Researcher: The target is a response regulator from Rhizobium.

Target sequence: MQSDVYNDIPSQPYAAYPRVLLADPTQLAGGPMLTELNVCGLEVLAVGTVDEALSIVYDQHIDLALLELKFEDGDCLRLIAEIRKYNPRSRIVVHTLLADVRATVAVIKAGADDLLPKPLDAEFVVQFLVNGNRLGNNSLSSIPDVETVSRVHILTVFQWCNRNLLLASRQLCLHRRSLRRIMQRYRDEGVEDSDHLSGKSHRAWSPSQQLESG

Starting minibinder: DERRKRLQFYYAEAYRMYFDVVKRSKDPEDRKKAFSLLQSFLSYFRKNPGEDLEKALEELRKKFEEILR

In silico complex, binder last:
């Protein structure tokens, strides 16, 4: 029996809603990281300890992992190894204040794909997690089907990118042309209420973004 | 706002290059050189806010490639 074939997630390229393990004691419910992950249509499993994260890894399939390095109950090294063992095609990113050579080597040897420093905006971190080295390159066959992404989600991401079609398409894992067609369809349907917030507009909620108004 | 996103890209790309060098390096001393090089770039980055760091990032990439030879 192959669990990948019988899991809730198809054995085909990722569905529209990949499952993310967010293991970071500093990422609170309602905080910018969880908010951004939910806006992108990701199913988020958020925990604050290594033991909690391991329980999830043993019980559920994980497509993406965003991990801190240090927890009260240890470091993420065994967690990385267990994620890789049970989810060999997962993408594992460590996001931490620590960047010394010993930590970097240990994270690599444990099986992580990438390391990001803190602080970075949640929007950037989530985009990096979802697209990785594929920013500006849409050759990935696991790009979610646009029809399964909610209209609200697409419009929110578009507005968050200041209505920049290229940036929004990258965030949504869509080709720029595909997003252009979707936005034209929404315009034809009369969905335009967020179009003119650009003057003194509400930015996407992020405490770290309030001081950098561009 | 677009400039802020570009600066974050340069910052993250520098870390990615460093991570790749450490991942591919066979020599512990080359790994230390890569870390020192990253720290030098980040120090320059912090001291020059608002500058377009594209040229500095290109120089960083070249120096990382030299370490991997």
């Amino acid at each position: 029996m192959q669990s990948d074939v019988y899991n809730d997630i198809p054995s085909q390229p990722y569905a529209a809603y990949p499952r993310v393990l967010l293991a970071d004691p500093t990422q609170l419910a309602g905080g910018p990281m969880l908010t951004e992950l939910n806006v992108c249509g990701l199913e988020v499993l958020a925990v604050g300890t290594v033991d909690e994260a391991l329980s999830i890894v043993y019980d559920q399939h994980i497509d993406l992992a965003l991990l801190e390095l240090k927890f009260e109950d240890g470091d993420c090294l065994r967690l990385i190894a267990e994620i890789r063992k049970y989810n060999p095609r997962s993408r594992i990113v460590v996001h931490t204040l620590l960047a010394d050579v010993r930590a970097t080597v240990a994270v690599i040897k444990a099986g992580a794909d990438d390391l990001l420093p803190k602080p970075l905006d949640a929007e950037f971190v989530v985009q990096f997690l979802v697209n990785g080295n594929r920013l500006g390159n849409n050759s990935l066959s696991s790009i979610p089907d646009v029809e399964t992404v909610s209209r609200v989600h697409i419009l929110t991401v578009f507005q968050w990118c200041n209505r920049n079609l290229l940036l929004a398409s990258r965030q949504l894992c869509l080709h720029r042309r595909s997003l252009r067609r979707i936005m034209q369809r929404y315009r034809d349907e009369g969905v335009e209420d967020s179009d003119h917030l650009s003057g003194k507009s509400h930015r996407a909620w992020s405490p770290s973004q309030q001081l950098e108004s561009g | 706002d677009e400039r802020r996103k570009r600066l974050q890209f340069y910052y993250a790309e520098a870390y990615r290059m460093y991570f790749d060098v450490v991942k591919r390096s066979k020599d512990p001393e080359d790994r230390k050189k890569a870390f020192s090089l990253l720290q030098s770039f980040l120090s320059y980055f912090r001291k020059n806010p608002g500058e377009d760091l594209e040229k500095a990032l290109e120089e960083l990439r070249k120096k990382f490639e030299e370490i991997l030879r």

Modeller: All structures and outcomes here are computed, not measured.

Researcher: What do R4P and K23Y, both in the binder's first helix, do?

Modeller: They are predicted to impair binding, so the starting design remains the parent sequence. Neither version has a reliable placement on the target, so contacts cannot explain the result. Proline can disrupt a helix, but its effect is not separated from the tyrosine's.

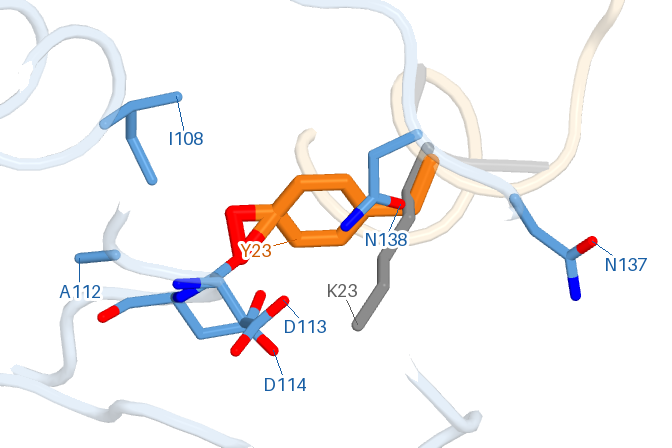
K23Y near target I108, A112 and D113, with the old binder laid onto the new pose, the old side chain gray, the new one orange and target residues blue. The close-ups each come from a single predicted structure, whose polar contacts are dashed; the text goes by what most predictions agree on, which may be fewer bonds.

Researcher: And Y15V, in the same helix?

Modeller: Predicted affinity rises, and V15 enters the parent sequence. The binder now takes a definite position, with the valine against target L98 and P117. A compact hydrophobic side chain probably fits this nonpolar patch more easily than a bulky tyrosine.

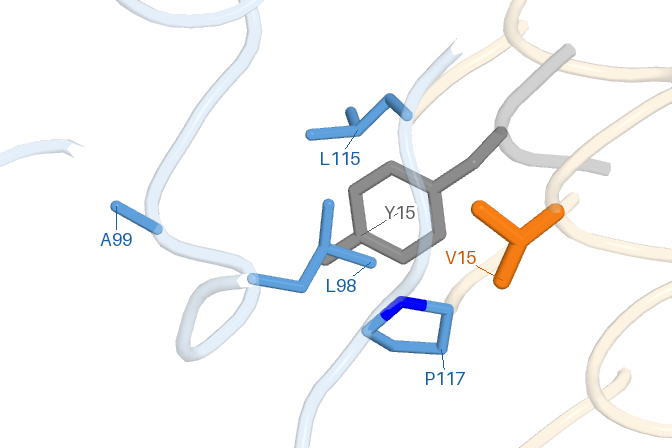
Y15V beside target L98, A99, L115 and P117.

Researcher: What about Y11R, one turn earlier?

Modeller: Predicted affinity falls sharply, and the substitution is dropped. Binder Y11 rests on target P117, whereas the arginine variant cannot be placed reliably. Aromatic rings stack well against proline, and this parent sequence may depend on that contact.

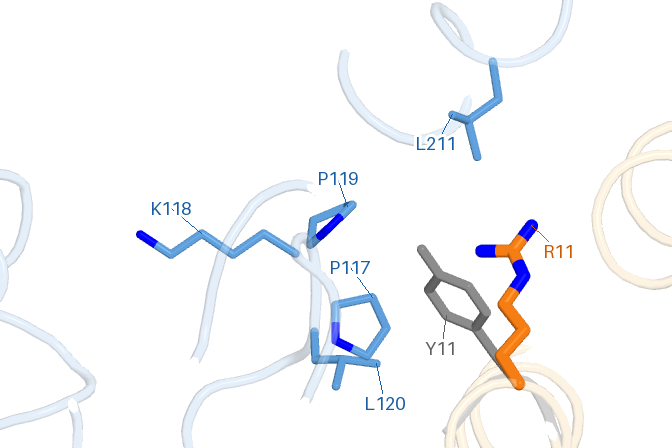
Y11R laid onto the earlier pose, near target P117, K118 and P119.

Researcher: How do R16N and V22H fare in the first helix?

Modeller: The variant is much less likely to bind, by the model, and is set aside. In the parent sequence, R16 lies against target F128 and L135, and V22 against target T104, V105 and I108. Afterwards, no dependable pose emerges. Asparagine may be too short, or histidine too large and polar for a mostly hydrophobic patch.

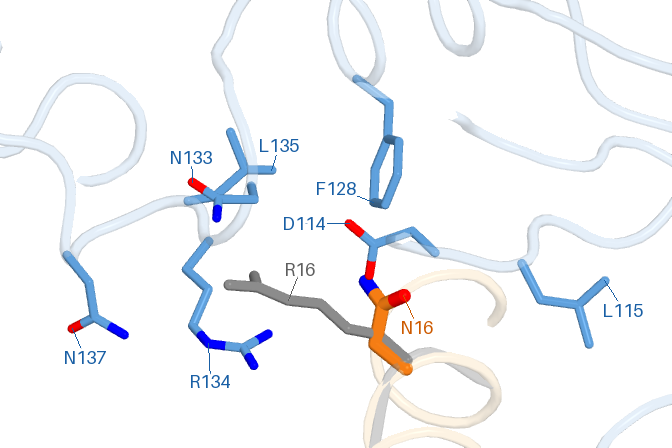
R16N laid onto the earlier pose, near target F128, N133 and L135.

Researcher: Next come D1N at the amino terminus, with Y11F and V15Y.

Modeller: Together they are predicted to impair binding and are not kept. Binder position 1 has no steady contact either way. F11 retains target P117 and adds L120 and V149, while Y15 meets target L98 and P117 as valine does. The binder shifts, gaining contacts with target S150 and H153 but losing the salt bridge from its R4 to target D121. Bulk at position 15 could be responsible, though this step does not isolate it.

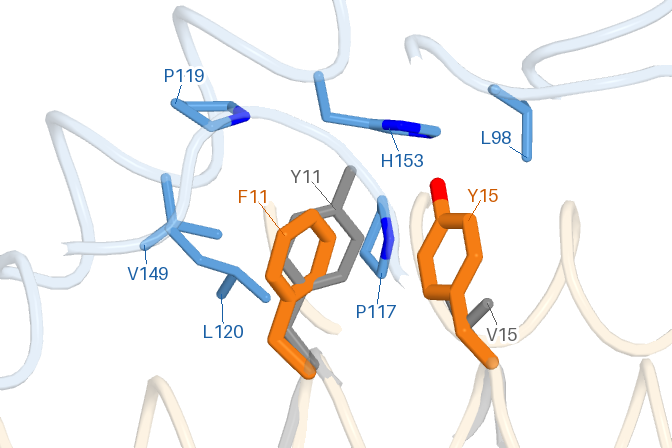
Y11F and V15Y near target L98, P117, L120 and V149, with the old binder laid onto the new pose.

Researcher: What of K5R, R16Q and K23I, all in the first helix?

Modeller: Modelled affinity falls steeply, so the parent sequence stands. Its K5 only grazes target E123, but R16 contacts target F128 and L135, and K23 lies along target I108 and hydrogen-bonds to the D113 backbone. Isoleucine cannot make that bond, but the variant's placement is too uncertain to identify a cause.

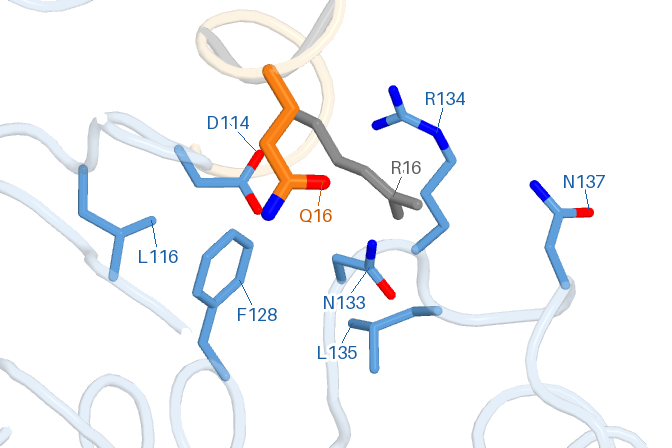
R16Q laid onto the earlier pose, near target D114, F128 and L135.

Researcher: And Y18R in the first helix with F35V in the second?

Modeller: Binding is predicted to weaken, and neither is retained. Binder Y18 touches and hydrogen-bonds to target T104, whereas R18 bonds to the target's A99 backbone. Binder F35 covers target D100 and V101, while valine reaches only V101. The shifted pose adds a salt bridge from binder R16 to target D114, but losing both aromatic surfaces may cost more.

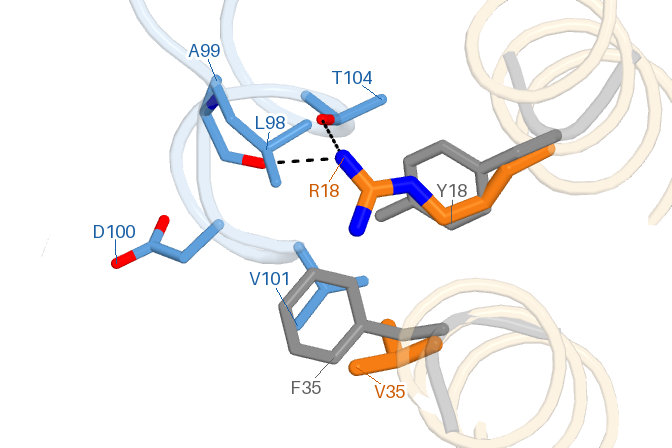
Y18R and F35V near target A99, D100, V101 and T104, with the old binder laid onto the new pose.

Researcher: What does K23Y do alone?

Modeller: It is predicted to impair binding severely, so lysine stays. The variant has no trustworthy pose. A rigid ring probably cannot mimic lysine, whose flexible chain lies against target I108 while its amine reaches the D113 backbone.

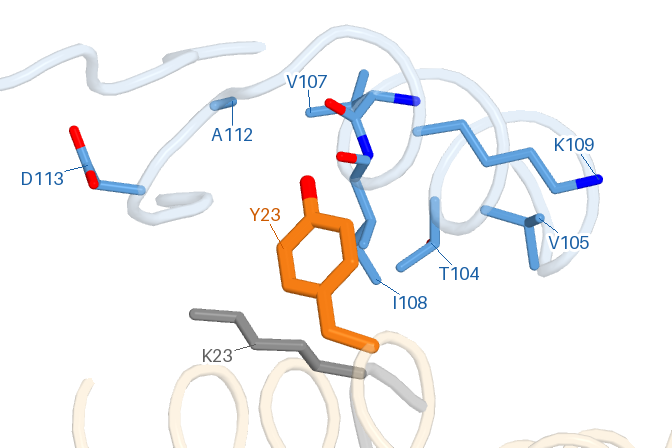
K23Y laid onto the earlier pose, near target I108, A112 and D113.

Researcher: And R46M, in the second helix?

Modeller: Predicted affinity is essentially unchanged, and the parent sequence keeps R46. The pose moves, but neither side chain contacts the target consistently.

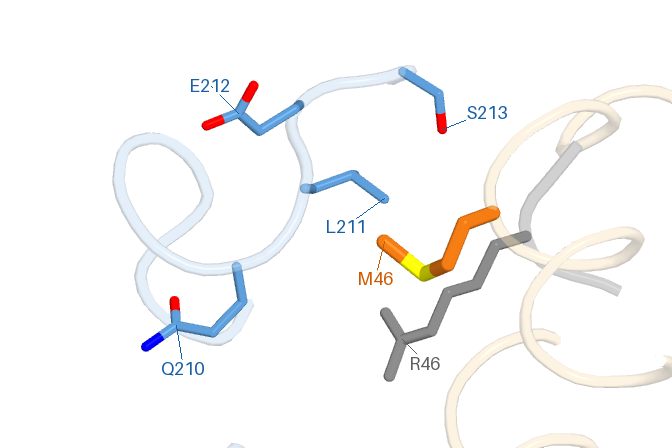
R46M with target Q210, L211, E212 and S213.

Researcher: Suppose the first helix takes V15Y, D20R and K23R.

Modeller: By the model, that variant is far less likely to bind, and it is discarded. It has no clear placement. Binder D20 has no steady partner beforehand, so suspicion falls on crowding at target L98 and P117, or on disturbing binder K23's contacts with target I108 and D113. The step cannot separate the three substitutions.

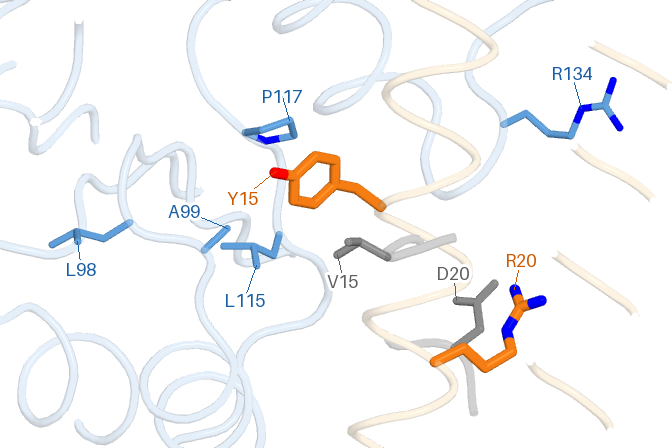
V15Y and D20R with target L98, P117 and R134.

Researcher: What happens with R31W and K32E, in the second helix?

Modeller: Predicted affinity rises greatly, and both join the parent sequence. Binder R31 contacts target V105, while tryptophan spans V105 and K109. Binder position 32 only brushes target V101 in either form. The pose adjusts, bringing binder A12 onto target F128 and binder Y18 onto target I108, while binder Y11 loosens from target P117. The broad indole plausibly covers more nonpolar surface, and less positive charge may help near target K109, but the credit belongs to the pair.

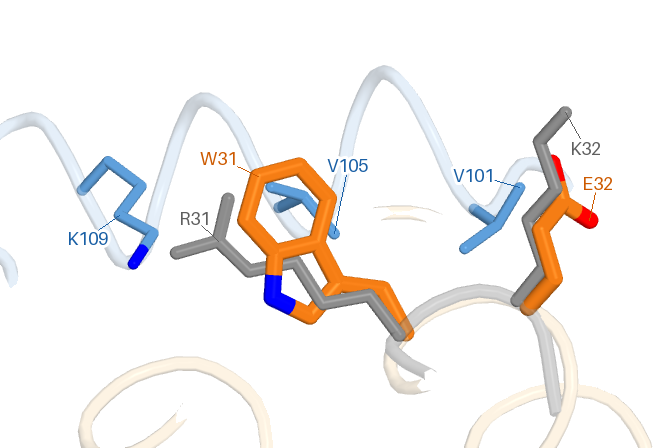
R31W and K32E near target V101, V105 and K109, with the old binder laid onto the new pose.

Researcher: How about Q8L in the first helix and R46F in the second?

Modeller: Expected affinity falls a long way, and both are dropped. Binder Q8 nestles against target L120, D121 and F124, hydrogen-bonding to D121's side chain and backbone. Leucine cannot form those bonds and meets target F124 and L135. Binder position 46 goes from skimming target K118 and P119 to contacting V149, S150 and H153. The shift also breaks binder R4's salt bridge, suggesting that the new packing does not replace the polar contacts at target D121.

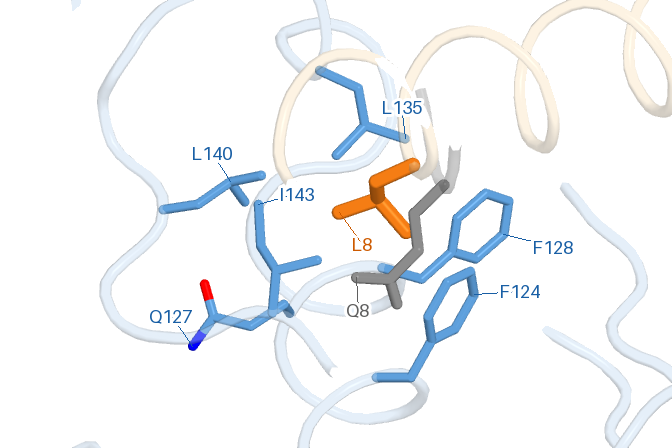
Q8L near target F124, F128 and L135, with the old binder laid onto the new pose.

Researcher: And A12M in the first helix with Q39I in the second?

Modeller: This variant is less likely to bind, by the model, and is not adopted. Methionine keeps alanine's contacts with target F124 and F128 and adds L116. Isoleucine loses glutamine's hydrogen bond to the target's L98 backbone and hardly reaches that residue. As the binder moves, its Y18 also leaves target T104. The lost hydrogen bonds may outweigh the added packing.

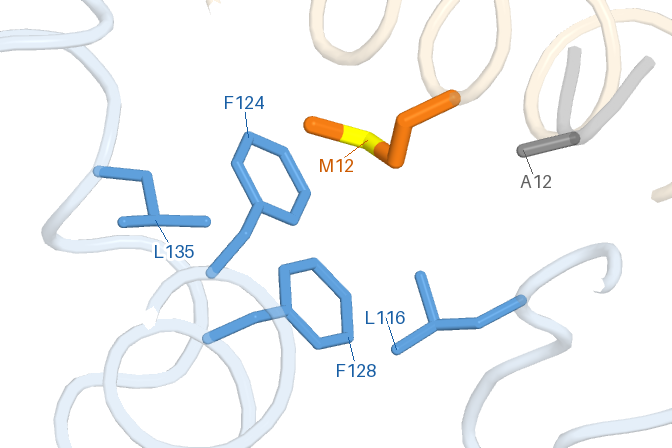
A12M beside target L116, F124, F128 and L135.

Researcher: What about R4Q in the first helix and E59D in the third?

Modeller: Predicted binding stays about level, so the parent sequence is retained. Glutamine gives up the salt bridge to target D121, and binder position 59 has no lasting contact either way. Although the pose shifts, that bridge seems dispensable, so its loss alone is unlikely to explain the earlier declines.

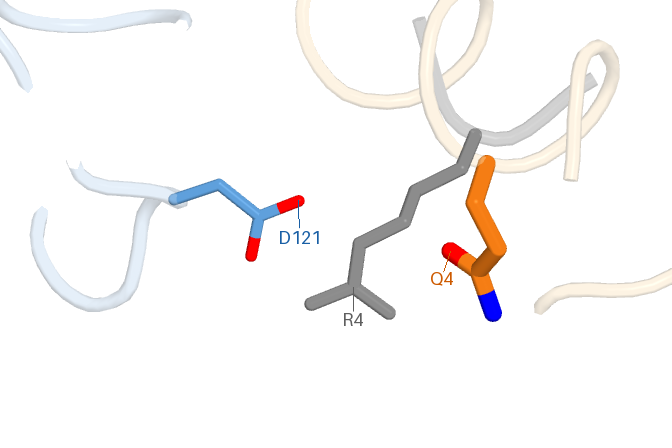
R4Q beside target D121.

Researcher: What follows from Y11R and Y18F in the first helix, plus F45I in the second?

Modeller: They are predicted to improve binding, and all three are carried forward. Binder Y11 now only skims target P117 and L120, whereas R11 lies against P117 and hydrogen-bonds to the target's K118 backbone. Binder F18 keeps target I108 but gives up T104, which binder F35 picks up in the shifted pose. Position 45 has no steady contact before or after, and binder A12 loses target F128. Y11R may be tolerated now because tyrosine's packing has already loosened, or because its companions compensate.

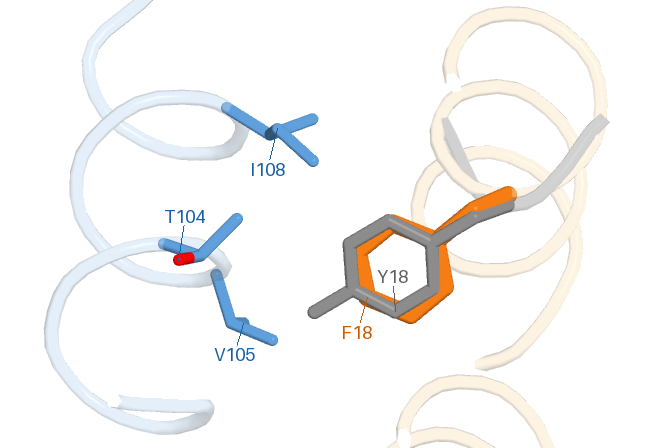
Y18F near target T104, V105 and I108, with the old binder laid onto the new pose.

Researcher: And S25E in the loop, with W31L and F35I in the second helix?

Modeller: Predicted affinity falls, and none is kept. Binder S25 grazes target K109, while E25 hydrogen-bonds to it through the binder's backbone. L31 loses tryptophan's contacts with target V105 and K109. I35 meets target V101, R102 and V105, abandoning phenylalanine's contacts with L98, A99, D100 and T104. The binder shifts, and its E32 gains a salt bridge to target R102, apparently too little to replace the large rings.

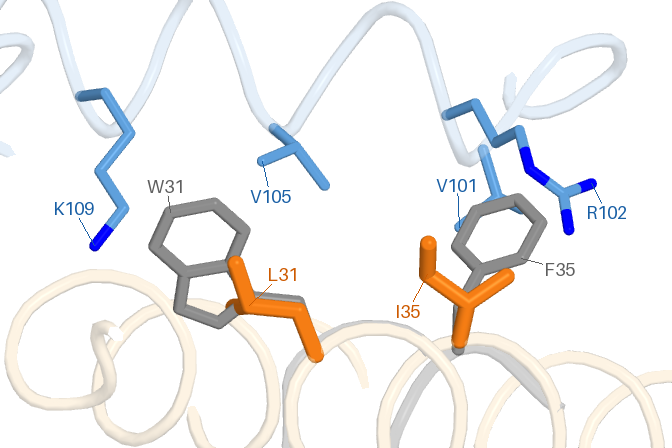
F35I and W31L near target V101, R102, V105 and K109, with the old binder laid onto the new pose.

Researcher: Which design comes out best overall?

Modeller: The one carrying Y11R, Y15V, Y18F, R31W, K32E and F45I. Its interface is confidently modelled, and it is predicted to bind far better than the start.

Final sequence: DERRKRLQFYRAEAVRMFFDVVKRSKDPEDWEKAFSLLQSFLSYIRKNPGEDLEKALEELRKKFEEILR

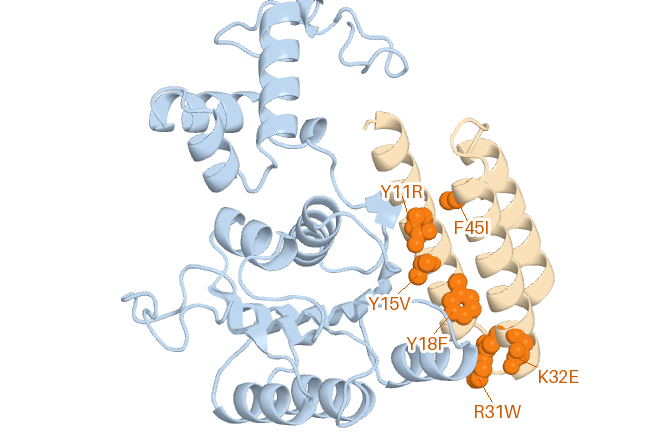
The final complex, with the target pale blue, the binder pale orange and side chains that differ from the start as orange spheres.

Researcher: What does this target want from a binder?

Modeller: The predictions favor hydrophobic side chains sized to each patch. Compact V15, the only gain isolated by a single substitution, fits target L98, L115 and P117, and small A12 sits against target F124. Binder F18, F19 and V22 gather around target I108. From the second helix, aromatic W31 covers target V105 and K109, and F35 covers target L98 through V101 and T104.

They also favor hydrogen-bonding side chains around that core: binder Q8 at target D121, Q39 at the target's L98 backbone and, in the final context only, R11 at the target's K118 backbone. Flexible K23 stays along target I108.

They disfavor tyrosine at binder positions 15 and 23. Less certainly, since these substitutions come in combinations, they disfavor shortening R16, histidine at 22, smaller aliphatic residues at 31 and 35, and hydrophobic replacements for Q8 and Q39.